Substitutions in a minibinder against UPF0342 protein DCD97_07020

The target is UPF0342 protein DCD97_07020 from a Bacillota bacterium.

Target sequence: MNVYDYAHALSKAIRASSEYRDFKKALENLEKDSAAKEMLSDFRKNQWELQQQKLSGQEISSEQEQRLSRAWEIIKLNMVIKEYLETEYRFSVMLADIQKIIGEPLEEVAALEKEKTRPEQSQSEEQQKE

Starting binder sequence: SRLKERLRRQAETYIEVMRPRLPPDDFERFEALIQSIVDEADDSDDDDEIFMPISFLFRIYLEALANA

A model of the two together, with the target as the first chain:
């Protein structure tokens, strides 16, 4: 039972998954469509800038919010972008679920480090000090 | 909603992955950014409504991983 053999098998399974293959195909199709690619890029830039304003405490005008909302409505109608976002969603969900599973042993180690004591509590030591 | 629940699960995973990988100040900013997106998301079961915030979280996470 070699853990590295299982890790390689997992990597192979991810590459063979419909989530990976569909996302890769959708990304290729997006890259071929310069108009769709530019539209999504512009939306992401505006989305990022607006979020940074919110976090910095700047007030967001209703015009800024409406502009982003209208841009999103247009993007939803573009089939190349919609397929890219739908496949990205499915891929991102699969990866996050996998990451949670493989991360569980590390979370256990971190919990043990936080205790910094043996499983038996300090009751024995406290009683001895009396 | 199921979709907002999914968004929370994605965010929790990204936060936990990045916690040991980022300096404390950078992690606090990352966590605040991720959480703000989750908090602002509409409570909807329409798939079209969840794709936007899910993609936003994922892109932020990928950038953080690349720079960690």
């Amino acid at each position: 039972m070699n853990v590295y053999d299982y890790a390689h098998a997992l990597s192979k399974a991810i590459r063979a998954s419909s989530e990976y293959r569909d996302f890769k195909k959708a990304l290729e199709n997006l890259e071929k469509d310069s108009a769709a690619k530019e539209m999504l890029s512009d939306f992401r830039k505006n989305q990022w800038e607006l979020q940074q304003q919110k976090l910095s405490g700047q007030e967001i005008s209703s015009e800024q919010e409406q502009r982003l909302s209208r841009a999103w409505e247009i993007i939803k109608l573009n089939m190349v972008i919609k397929e890219y976002l739908e496949t990205e969603y499915r891929f991102s969900v699969m990866l996050a679920d996998i990451q949670k599973i493989i991360g569980e042993p590390l979370e256990e180690v971190a919990a043990l480090e936080k205790e910094k004591t043996r499983p038996e509590q300090s009751q024995s030591e406290e009683q001895q000090k009396e | 909603s199921r979709l907002k629940e999914r968004l929370r699960r994605q965010a929790e995973t990204y936060i936990e992955v990045m916690r040991p990988r980022l300096p404390p100040d950078d992690f606090e900013r990352f966590e605040a950014l991720i959480q703000s997106i989750v908090d602002e998301a509409d409570d909807s079961d329409d798939d079209d409504e969840i794709f936007m915030p899910i993609s936003f979280l994922f892109r932020i996470y990928l950038e953080a991983l690349a720079n960690a």

All structures and outcomes here come from computational prediction of the binding interface, and none is measured.

The first trial makes I50→R and F58→V in the binder's third helix. Predicted binding is far worse than that of the starting design. I50 rests against target Y89, and F58 lies among target E88, F91, S92 and L95. Neither replacement keeps a steady contact, and the binder shifts position. Losing hydrophobic bulk at both sites plausibly unseats the helix.

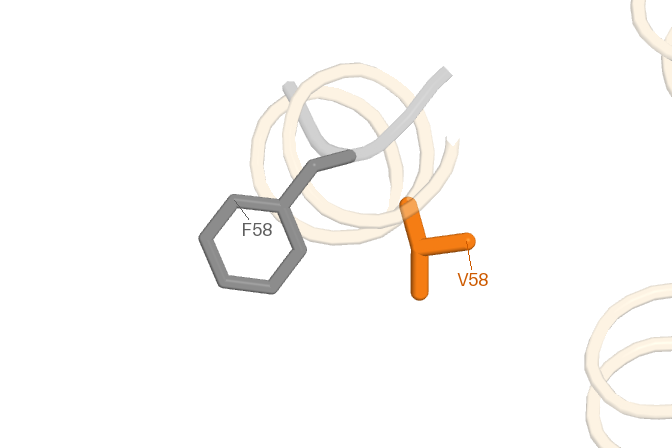
F58→V with the old binder laid onto the new pose, old side chain gray and new orange; target residues, blue in other close-ups, are too distant to be drawn. Each close-up shows one of several predicted models, with close polar atoms joined by dashes; only those that persist from model to model count as bonds in the text.

Given L33→M in helix 2 and F56→T in helix 3, the binder is predicted to bind worse than the starting design. L33 touches target W48, Q51 and L55, whereas methionine reaches only W48. F56 covers target Q47, W48 and Q51, whereas the small threonine just grazes Q47. Both substitutions thin the cover over the same target helix, which may explain the loss.

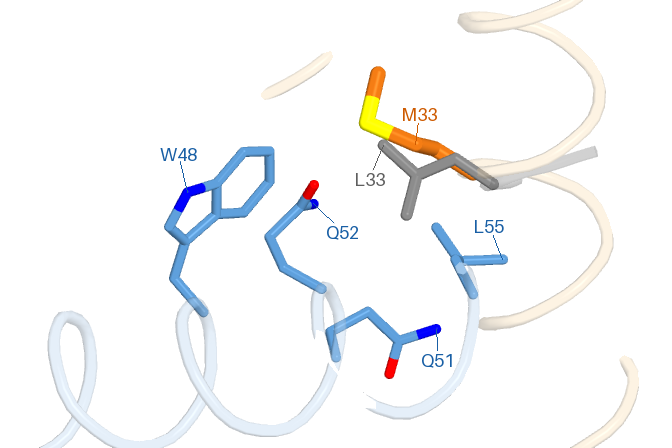
L33→M beside target W48, Q51, Q52 and L55.

The helix 3 pair M52→R and F56→L is likely a large setback. Arginine keeps methionine's contacts with target F43 and W72 but brings a charge to an aromatic patch. Leucine keeps target Q47 and Q51 and loses W48. Either change could be costly.

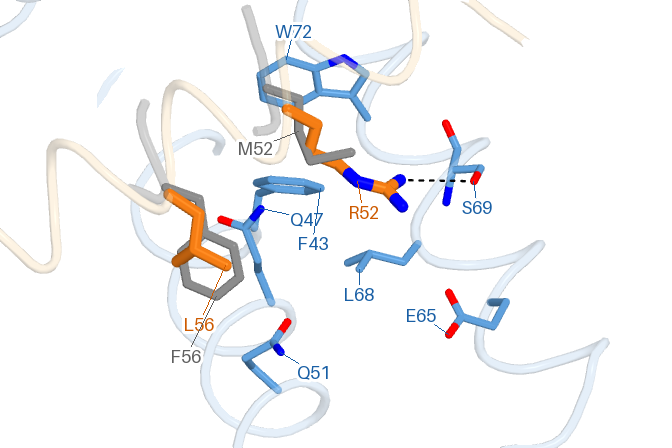
M52→R and F56→L with target F43, Q47, Q51, L68 and W72 among their neighbors.

With R59→F and E63→D in helix 3, the complex is predicted to hold together more tightly than the starting one. R59 lies against target R44, placing like charges close together. Phenylalanine keeps the contact without the repulsion, and an aromatic face suits an arginine partner. Position 63 has no steady contact before or after, so R59→F is the more plausible cause, though it is not tested alone. Both substitutions enter the working design.

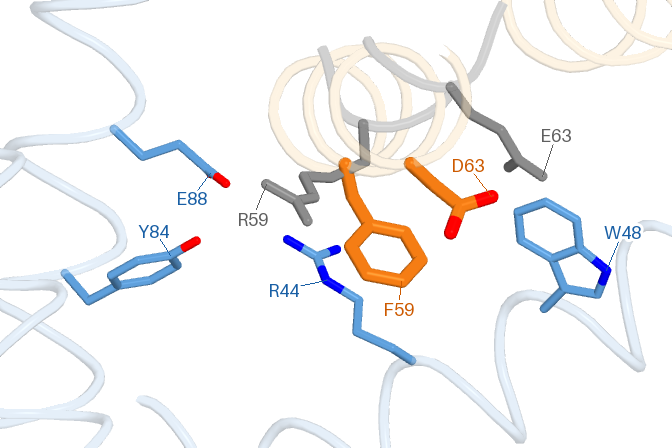
R59→F and E63→D near target R44, W48, Y84 and E88.

After I54→Y and F59→D in helix 3, computed binding is far worse than that of the working design. Tyrosine touches target Y89 as isoleucine does, and aspartate adds a salt bridge to target R44. The contacts alone do not explain the loss. Stripping water from the carboxylate may cost more than the bridge returns, or tyrosine may fit poorly.

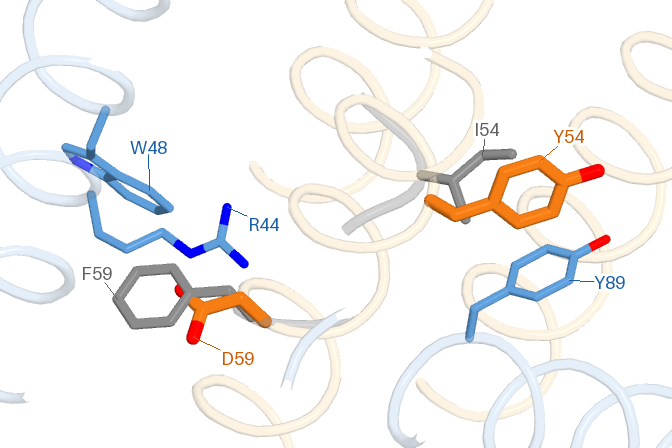
I54→Y and F59→D with target R44, W48 and Y89.

If M52→R and F56→L are made with F59 now in place, the binder is expected to bind worse than the working design. This time R52 leaves target F43 and lies along target L68, S69 and W72, while L56 retains only target Q47. The pair falls short in both backgrounds, suggesting that F59 cannot make up for it.

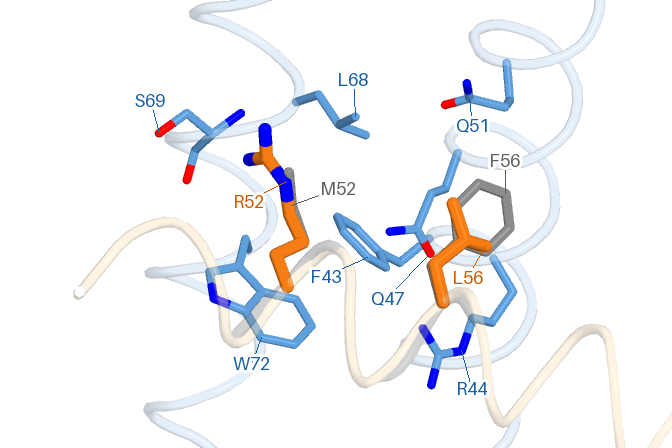
M52→R and F56→L near target F43, Q47, Q51, L68, S69 and W72.

Combining R6→V in helix 1 with F56→Q is likely a major step back. Valine still touches target V93 but cannot keep arginine's salt bridge to target D97, although binder R2 picks one up. Glutamine reaches only target Q47, losing W48 and Q51. A flexible polar side chain seems a poor stand-in for the ring.

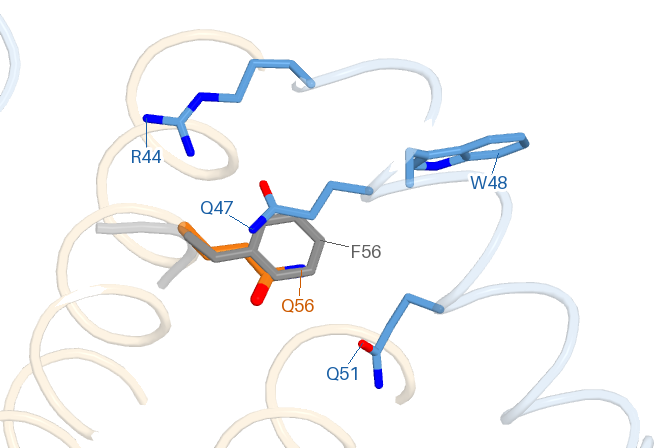
F56→Q beside target R44, Q47, W48 and Q51.

The complex with F58→M and F59→M is modelled as much less tight than the working design's. In the working design, F58 touches target F23, E88, F91, S92 and L95, and methionine keeps only F91 and S92. M59 holds target R44 and adds W48. The shrunken footprint at 58 is the more visible explanation, though both rings go together.

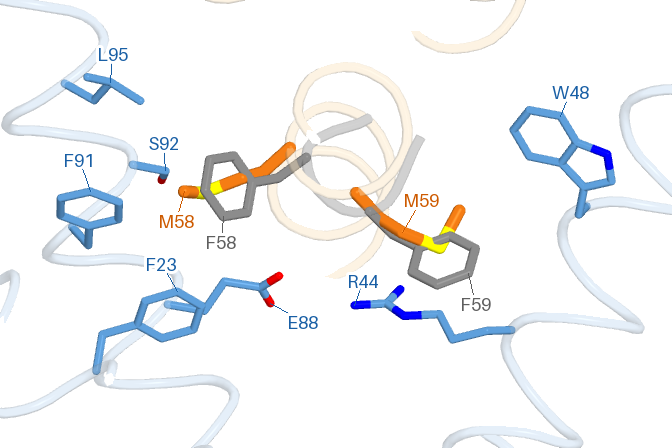
F58→M and F59→M among target F23, R44, W48, E88, F91, S92 and L95.

With M52→N and I60→V in helix 3, predicted binding falls below that of the working design. Asparagine keeps target W72 and gains a hydrogen bond to target Q47 but loses F43. Valine, like isoleucine, touches target W48. The new bond apparently does not repay the reduced nonpolar bulk.

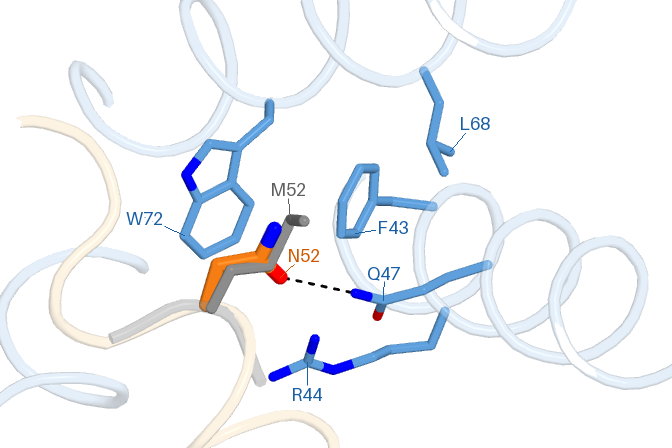
M52→N near target F43, R44, Q47, L68 and W72.

Given R6→M and F56→Y, the binder is predicted to bind far worse. Methionine keeps target V93 but loses the salt bridge to target D97. Tyrosine keeps target Q47 and Q51 and trades side-chain contact with W48 for a hydrogen bond to its backbone. Binder M52 also slips off target F43. Even an added hydroxyl may disturb this patch, though the lost bridge could matter as much.

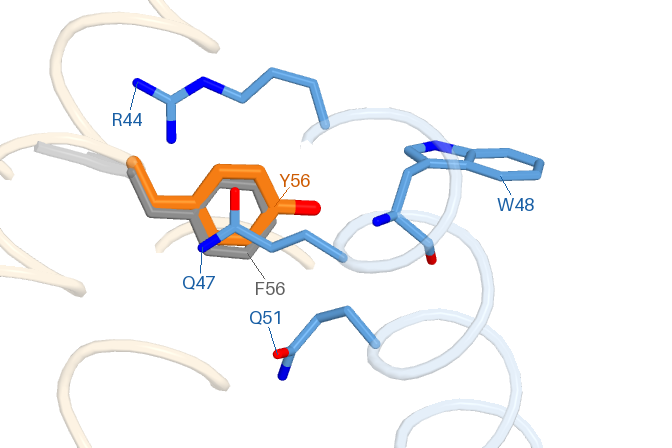
F56→Y beside target R44, Q47, W48 and Q51.

Making T13→V in helix 1 and E40→D in helix 2 is likely an improvement. Valine touches target A96 and Q99 as threonine does, with a methyl replacing the hydroxyl. Aspartate preserves the hydrogen bond to target Q51 and the salt bridge to target K54. Binder R9 also regains a bridge to target D97. The substituted positions keep their partners, so contacts say little about the gain; a more nonpolar surface against A96 or a less floppy acid may help. Both substitutions join the working design.

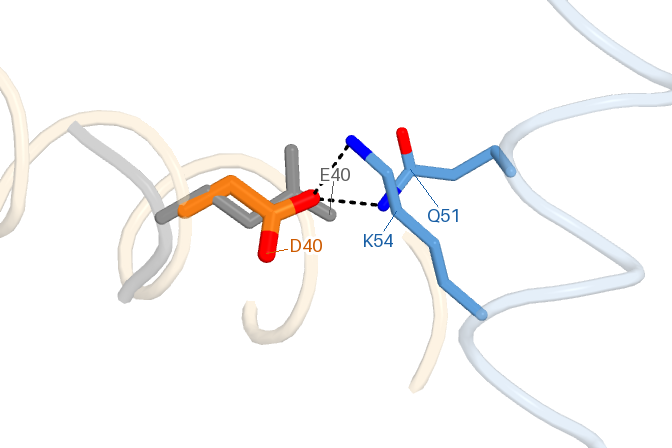
E40→D with target Q51 and K54.

The complex carrying L33→M and F58→I is expected to be far less tight than the working design's. Here M33 keeps all of leucine's partners and adds target Q52. Isoleucine at 58 touches target E88, Y89 and S92 but loses F91, and binder S55 loses its hydrogen bond to E88. These changes point to position 58, where a branched side chain may lack the ring's reach.

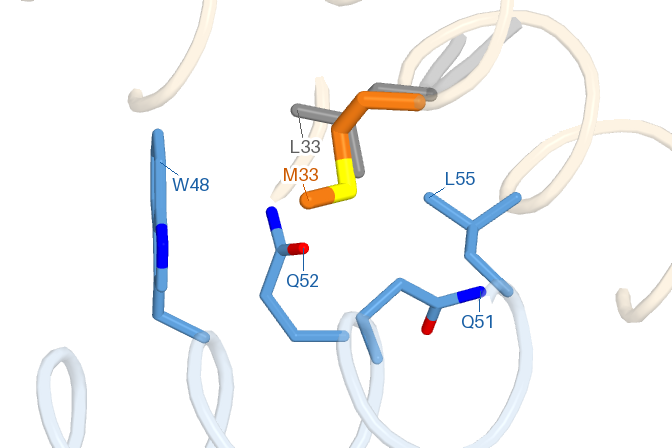
L33→M among target W48, Q51, Q52 and L55.

After F58→L and F59→M, modelled binding is much worse than the working design's. Leucine keeps target E88 and S92 but also misses F91, while M59 stays against target R44. Binder R9 and V17 lose their contacts with target D97 and Q99. Hydrophobicity alone appears insufficient in place of these rings.

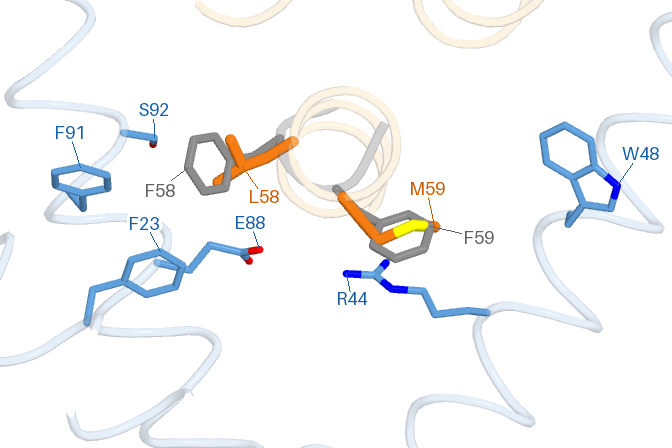
F58→L and F59→M near target F23, R44, W48, E88, F91 and S92.

If the binder takes R6→Q and M52→N, it is expected to bind far worse. Glutamine stays against target V93 but has no charge to pair with target D97. N52 again exchanges target F43 for a hydrogen bond to Q47. Giving up both an ion pair and an aromatic partner probably outweighs that bond.

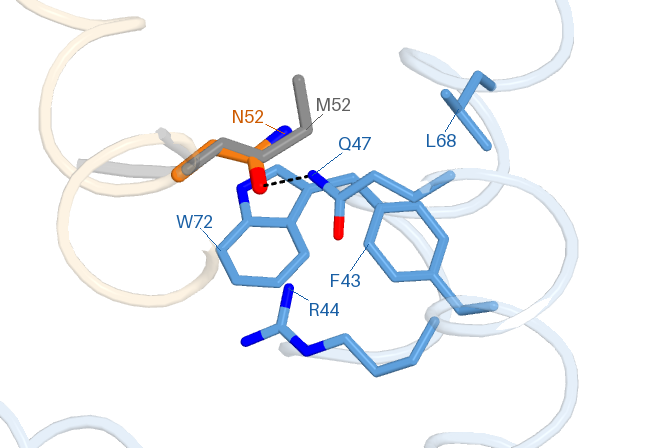
M52→N beside target F43, R44, Q47, L68 and W72.

The helix 3 pair I54→S and L62→K is likely a large setback. Serine still touches target Y89, though with much less nonpolar surface than isoleucine. L62 has no steady target contact, whereas lysine adds a hydrogen bond to target Y84 and a salt bridge to target E88. The added contacts do not explain the outcome; poorer cover of Y89 or weaker packing within the binder might.

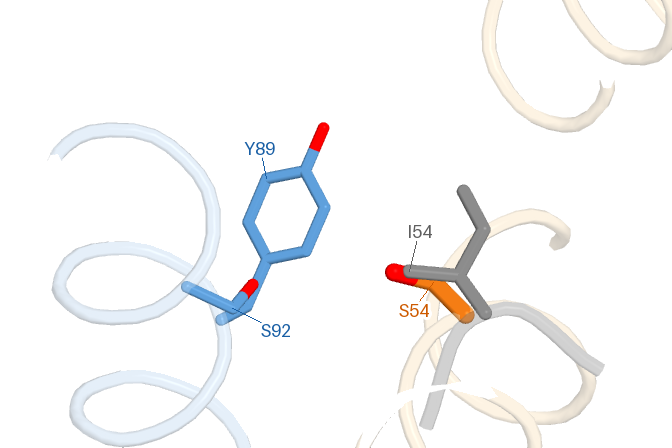
I54→S with target Y89 and S92.

With L33→Y and F58→Y, the complex is predicted to be much less tight than the working design's. Y33 keeps target L55 but loses W48 and Q51. Y58 keeps target E88 and S92 but loses F91. Both sites may lack room for a hydroxyl-tipped ring, though neither substitution is tested separately.

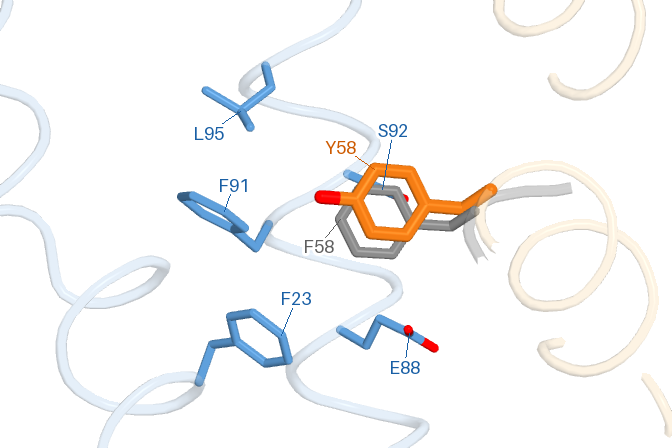
F58→Y among target F23, E88, F91, S92 and L95.

The best design overall carries T13→V, E40→D, R59→F and E63→D. It is predicted to bind better than the starting design, and its interface is modelled with confidence.

Final binder sequence: SRLKERLRRQAEVYIEVMRPRLPPDDFERFEALIQSIVDDADDSDDDDEIFMPISFLFFIYLDALANA

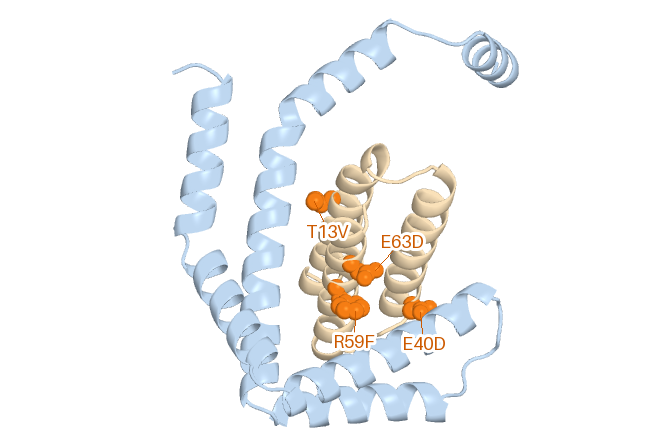
The final complex, with the target pale blue, the binder pale orange and the side chains that differ from the start as orange spheres.

Against this target, the predictions favor a largely nonpolar helix 3. Binder F58 sits against target E88, F91 and S92, and every trial replacing it fares far worse. Binder F56 spans target Q47, W48 and Q51, M52 meets target F43 and W72, and I54 lies against target Y89. Facing target R44, phenylalanine at 59 is preferred to either charge tried. On the other helices, the predictions favor binder L33 against target W48, Q51 and L55, an acid at 40 for target K54, valine at 13 against target A96, and arginine at 6 for target D97.

The predictions disfavor replacing binder F56 or F58, even with tyrosine, putting polar or charged side chains at 52 or 54, and trading nonpolar contact for an extra hydrogen bond or salt bridge. Because every trial changes a pair of residues, each single-position preference remains an inference.